# A minibinder for a calcineurin B-like protein

The binder covers a largely hydrophobic groove, bordered by loops and charged side chains, on a calcineurin subunit B type 1-like protein from Enteropneusta. Its first helix lies along the groove, and its third covers one rim. All structures and binding effects here are computed estimates, untested by experiment.

Target sequence: MFRRKKGTLTNDQIKQLEARTVFNSGEIKKIQQKYSNYAEQGGNGISYMRLESLQQIPELVGYTLIPRVASTIADKQSGLLTAESFVELLSNMSPRKNVDQKRKFLFAVFDMYNEGSIKHDELFRMYKTMFNPALGDDQILNMVTKILDNTQTPGELSYEEFTELVPDHEIAEKLTVELQL

Starting binder, 66 residues: MAAFFFLLFFAYEWVKRVILKIDDPDDFEDLMDEDMEKMKKYAEDDEDEEIVEKLFEHLREAFYGR

Computed backbone of the complex, before any changes:
Amino acid sequence: MFRRKKGTLTNDQIKQLEARTVFNSGEIKKIQQKYSNYAEQGGNGISYMRLESLQQIPELVGYTLIPRVASTIADKQSGLLTAESFVELLSNMSPRKNVDQKRKFLFAVFDMYNEGSIKHDELFRMYKTMFNPALGDDQILNMVTKILDNTQTPGELSYEEFTELVPDHEIAEKLTVELQL
Amino acid sequence: MAAFFFLLFFAYEWVKRVILKIDDPDDFEDLMDEDMEKMKKYAEDDEDEEIVEKLFEHLREAFYGR
Repeated sequence: MFRRKKGTLTNDQIKQLEARTVFNSGEIKKIQQKYSNYAEQGGNGISYMRLESLQQIPELVGYTLIPRVASTIADKQSGLLTAESFVELLSNMSPRKNVDQKRKFLFAVFDMYNEGSIKHDELFRMYKTMFNPALGDDQILNMVTKILDNTQTPGELSYEEFTELVPDHEIAEKLTVELQL
Repeated sequence: MAAFFFLLFFAYEWVKRVILKIDDPDDFEDLMDEDMEKMKKYAEDDEDEEIVEKLFEHLREAFYGR
């Protein structure tokens, strides 16, 4: 009974997650149980989830942005998700987050260098991730160029400009994931 | 113009997820026709309309090519 604490969230970690996520402790424990179905054990018994394994989760399959979203939270050195970061990922995508919270999170996903604006390279990579192979690089480049054509700072999209271009209702409907617990 | 490309971005993401849960080809084709015509309405030139058509053609290939 007192055995398998390795690779599980401690009571302190659960408390911290309750404070910064939309989930209560019971939900966090259920999410951790789901995480264990897709996670692998390292040499010291610590569990990690590969970003590619996210696409094996039924609620996430077909959701092209999930690997990019997850990479903003994953461990920077390993590129892997812990149980803690998996809970945080689901919280950010939860229907319990409002449109303002989701828009800020989405902007942070596009702004992968954390510079306060979305630049040409970031926008191109995001659009290629979404539309490859249906669209070729020339078509994607044209789309990105048209988006950045009238920005206040050339080649950069500010948060304020992003907010004007991305409708609130579309964010709420299309960037929401609810894991069946 | 720029808003269209973000609308297309999110619509395409959403449709890719939804079609995985559709079993009936008639329901699939109804969704494709409605969403394609909706997106074409916001396209400002023929070039943008062709992009919409190409994306939806690819979605049909994905649905029927399984």

Each variant is made from the working design, the best so far, and compared with it. Replacements are always in the binder, and the residues they contact belong to the target.

## Helix 1 and the groove

The first variant changes K to M at position 16, where the lysine hydrogen-bonds to the backbone of target M130. Predicted binding goes down. Methionine finds no lasting contact, probably because it cannot donate that hydrogen bond.

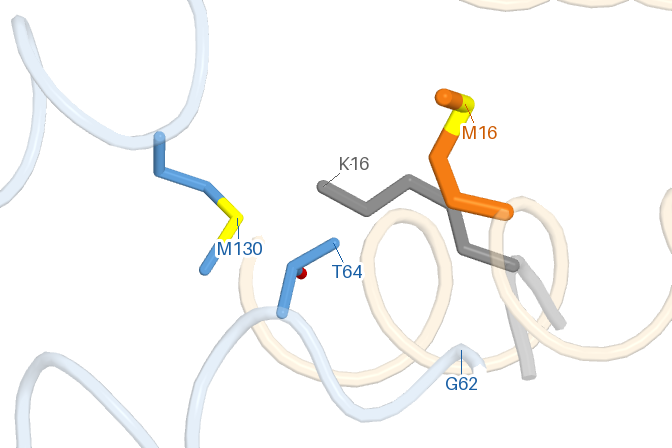
K to M at position 16 near target G62, T64 and M130, with the old side chain gray, the new one orange and target residues blue. Here and below, any dashes link polar atoms that lie close in one sampled model; the text follows the consensus of the predictions, so the two can differ.

Next come F to W at position 6, F to Y at position 9 and K to L at position 16. F6 rests among target F110, I147, L157, F162, L165 and V166, F9 among L65, F110, M126, Y127, M130 and F131, and K16 bonds to M130. The combination is predicted to be strongly unfavorable for binding. The binder settles differently, and none of the new side chains holds a contact. Crowding by the larger rings is plausible, but no single replacement can be blamed.

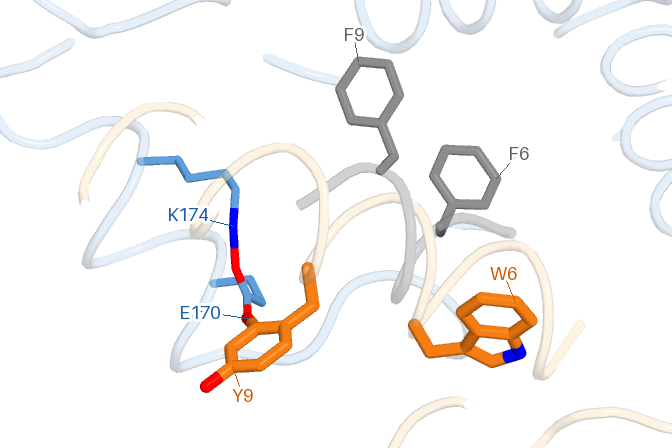
F to W at position 6 and F to Y at position 9, with the old binder overlaid on the new pose, near target E170 and K174.

With F to Y at position 9 alone, in that pocket around target M126 and F131, the modeled binder appears to bind less tightly. Tyrosine keeps the same neighbors, so the contacts do not explain the loss. Burying a hydroxyl among nonpolar groups may be the cost.

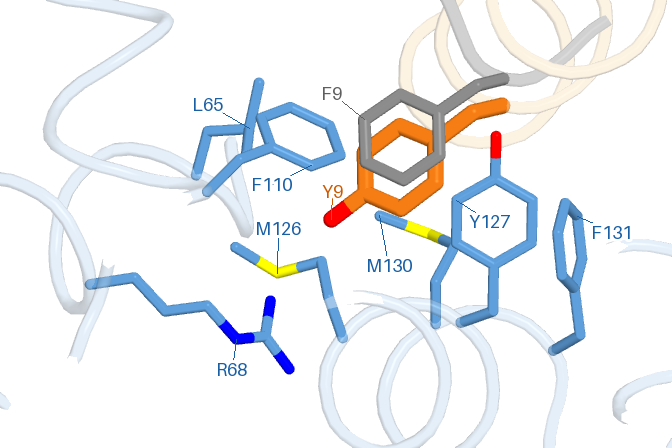
F to Y at position 9 among target L65, F110, M126, Y127, M130 and F131.

Binder F10 lies against target L106, V166 and K174. With the working design as the baseline, F to Q at position 10 sharply lowers predicted affinity. The variant cannot be placed reliably on the target. A polar amide is presumably a poor cover for this greasy patch.

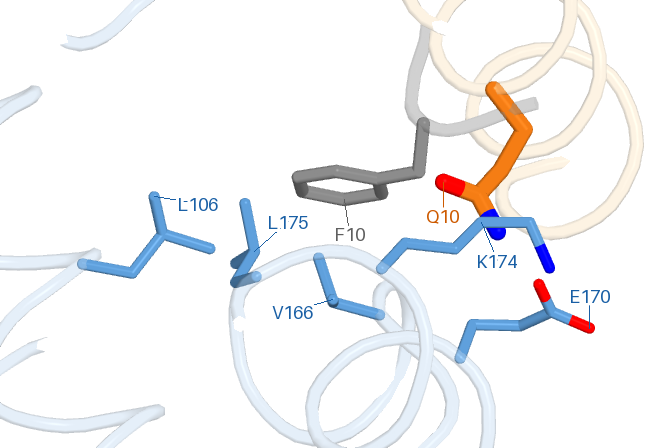
F to Q at position 10, overlaid on the earlier pose, near target L106, V166 and K174.

A to W at position 3 replaces an alanine that only grazes target L165. This mutant is expected to bind far less avidly than the working design. Its placement is also uncertain, so a lack of room for tryptophan is only a guess.

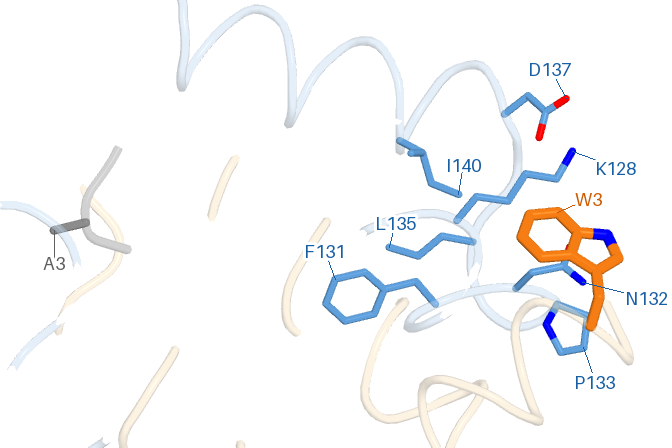
A to W at position 3, overlaid on the earlier pose, with target K128, F131, P133 and L135.

F to Y at position 5 alters a residue that leans on target M143, K146 and I147 and bonds through its backbone to Y127. Predicted binding goes up. Tyrosine keeps those contacts and adds a hydrogen bond to K146, although binder E13 loosens its hold on target T64. A hydroxyl seems to pay here because a polar partner is within reach. This variant becomes the working design.

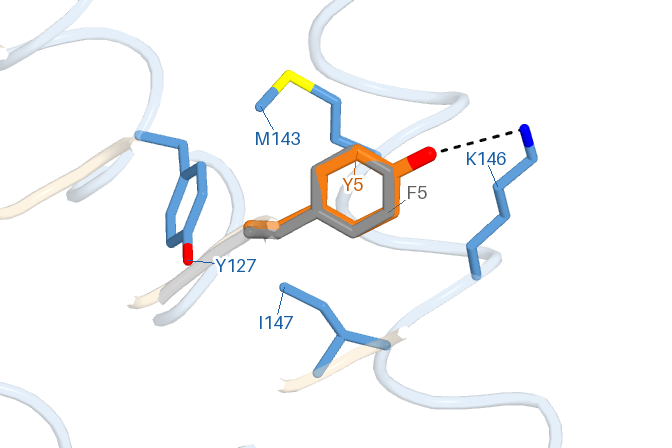
F to Y at position 5 beside target Y127, M143, K146 and I147.

## The rims of the groove

The next variant combines Y to F at position 5, K to E at position 16 and R to Y at position 17. Binder Y5 bonds to target K146, K16 bonds to T64 and M130, and R17 lies along G62 and Y63. The set is computed to be strongly unfavorable for binding. The new tyrosine also reaches V61, but the side-chain bonds from positions 5 and 16 vanish. Both losses probably contribute, given the earlier single replacements.

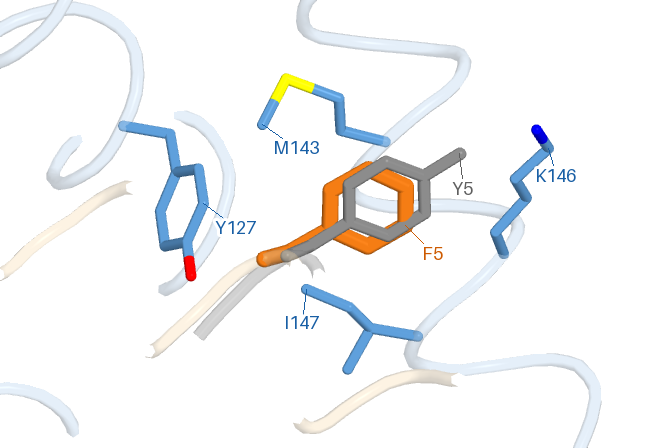
Y to F at position 5 beside target Y127, M143, K146 and I147.

Now consider A to K at position 3, R to H at position 17 and E to F at position 47. Binder A3 grazes target L165, R17 covers G62 and Y63, and E47 bonds to N142 and forms a salt bridge with K146. With these replacements, the modeled binder appears to bind more tightly.

K3 lies across target L165 and P167. H17 touches E59 and Y63 and hydrogen-bonds to the backbone of V61, while F47 trades the salt bridge for packing against Q139, N142 and M143. Closer coverage of the rims may explain the gain, though the credit cannot be divided. All three are carried into the working design.

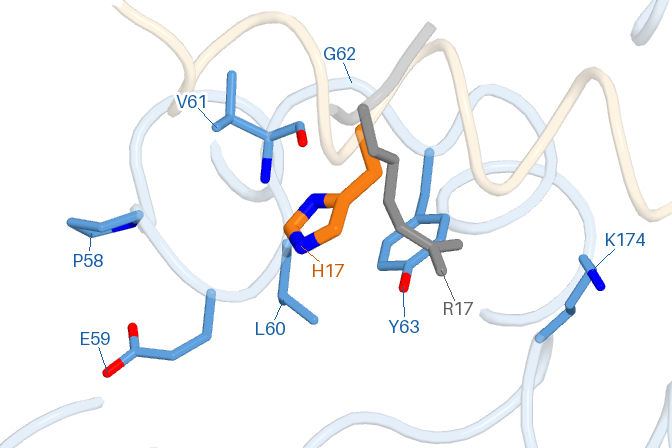
R to H at position 17 near target E59, V61, G62 and Y63.

Y to F at position 12, E to K at position 13 and L to I at position 55 come together. Binder Y12 touches target M130 and F131, L55 touches F131 and L135, and E13 hydrogen-bonds to T64 and to the backbone of T64 and L65. Against the working design, the set lowers predicted affinity. F12 and I55 retain their partners, but K13 keeps only M130. Lysine cannot accept hydrogen bonds from backbone amides, making it the likeliest cause.

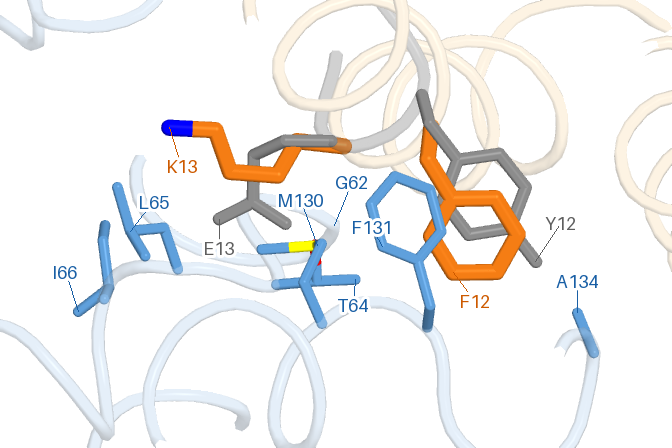
E to K at position 13 and Y to F at position 12 near target T64, L65, M130 and F131.

Another variant makes F to L at position 10, K to H at position 21 and I to V at position 51. Binder F10 now reaches target L175 as well, K21 brushes P58 and E59, and I51 meets L135 and M143. The mutant is expected to bind less avidly. H21 stays peripheral, L10 loses L175 and V51 loses M143, suggesting that the smaller side chains leave gaps.

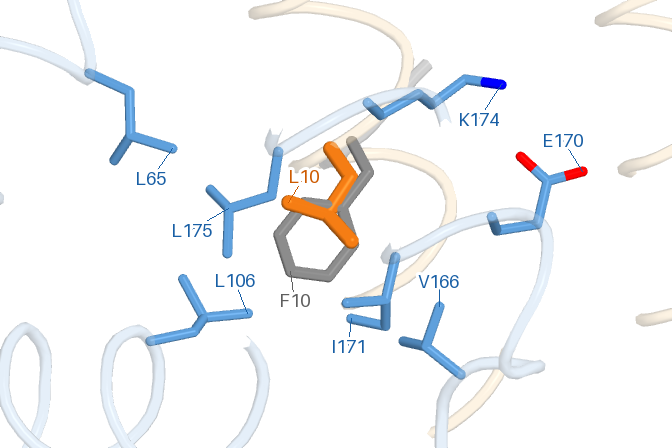
F to L at position 10 near target L106, V166, K174 and L175.

K to Y at position 3, L to M at position 7 and I to F at position 51 follow. Binder K3 covers target L165 and P167, L7 covers P167 and E170, and I51 covers L135 and M143. Predicted binding drops steeply. M7 and F51 keep their partners, but Y3 loses L165, and the bond from binder Y5 to target K146 disappears. Added bulk may unseat the helix, though the contacts hardly explain so large a drop.

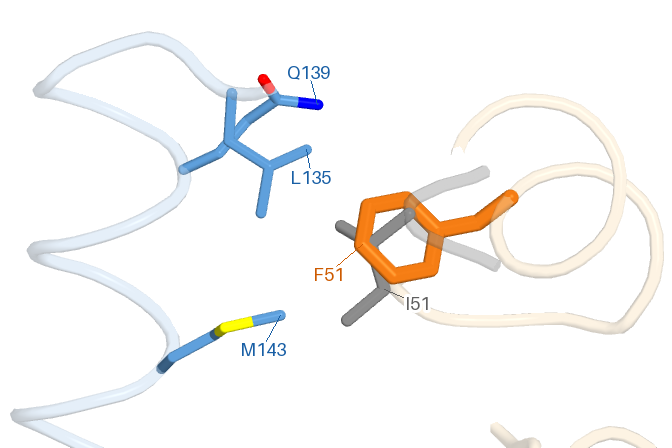
I to F at position 51 near target L135, Q139 and M143.

## The target's T64 loop and the periphery

E to N at position 13 changes the glutamate that bonds to target T64 and L65. It is predicted to be unfavorable for binding. Asparagine keeps a side-chain bond to T64 but loses the backbone bonds, perhaps because it is shorter and uncharged.

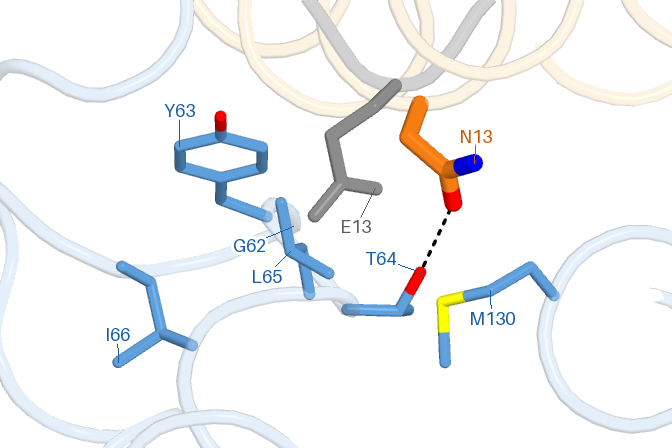
E to N at position 13 near target Y63, T64, L65 and M130.

E to N at position 13 returns with L to V at position 7 and L to F at position 55. The glutamate holds the target's T64 loop, and the leucines touch P167 and E170, and F131 and L135, respectively. With these replacements, the modeled binder appears to bind less tightly. Here N13 does reach the loop backbone, so length cannot be the whole explanation. V7 loses P167, F55 has no lasting partner, and binder K16 loses its bonds; any of these could contribute.

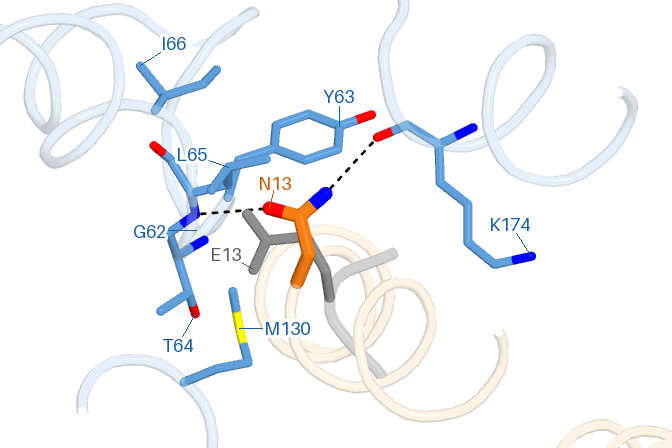
E to N at position 13 near target T64, L65, M130 and K174.

Binder K38, on helix 2, has no persistent contact with the target. Relative to the working design, K to Y at position 38 lowers predicted affinity. Tyrosine merely skims target E170, and the contacts offer no clear reason. Losing a positive charge near that glutamate might matter.

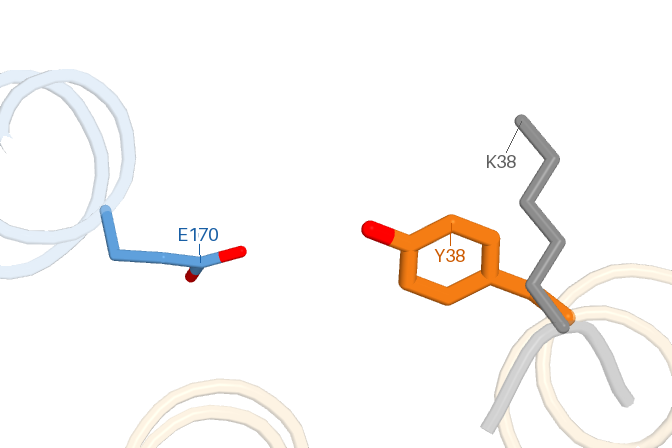
K to Y at position 38 near target E170.

K to H at position 21, on its own, replaces the lysine that brushes target P58 and E59. The mutant is expected to bind about as well as the working design. Histidine hydrogen-bonds to the backbone of P58, but an exposed bond may gain little over bonding to water. The replacement is not kept.

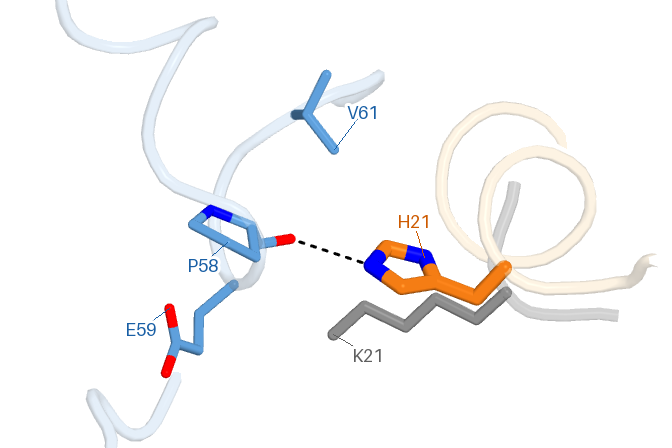
K to H at position 21 near target P58, E59 and V61.

## The whole interface

The best design carries A to K at position 3, F to Y at position 5, R to H at position 17 and E to F at position 47. Its interface is modeled with confidence, and its predicted binding is far better than that of the starting binder.

Final binder: MAKFYFLLFFAYEWVKHVILKIDDPDDFEDLMDEDMEKMKKYAEDDFDEEIVEKLFEHLREAFYGR

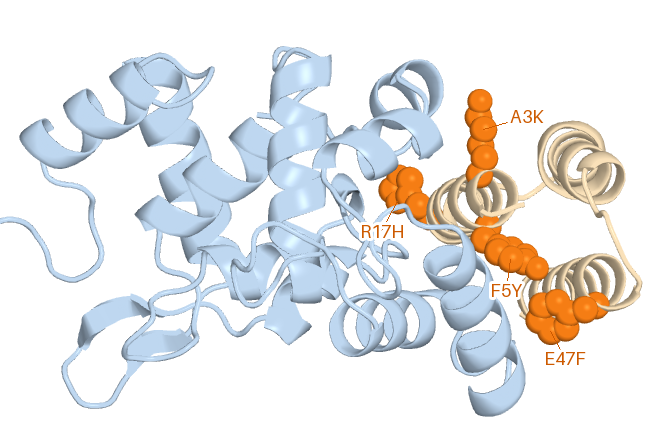
The final complex, with the target pale blue, the binder pale orange and the side chains that differ from the start as orange spheres.

The predictions favor phenylalanines at binder positions 6, 9 and 10 to fill the target's groove, although position 6 is never varied alone. Beside them, they favor tyrosine at 5, bonding to target K146, and glutamate at 13 and lysine at 16, bonding around target T64 and M130. On the rims, binder K3, H17 and F47 are favored as a set, with the aliphatic I51 and L55 retained against target L135.

The same predictions argue against polar groups at binder positions 9 and 10, large aromatics at 3, and giving up the hydrogen bonds at 13 and 16 or the lysine at 38.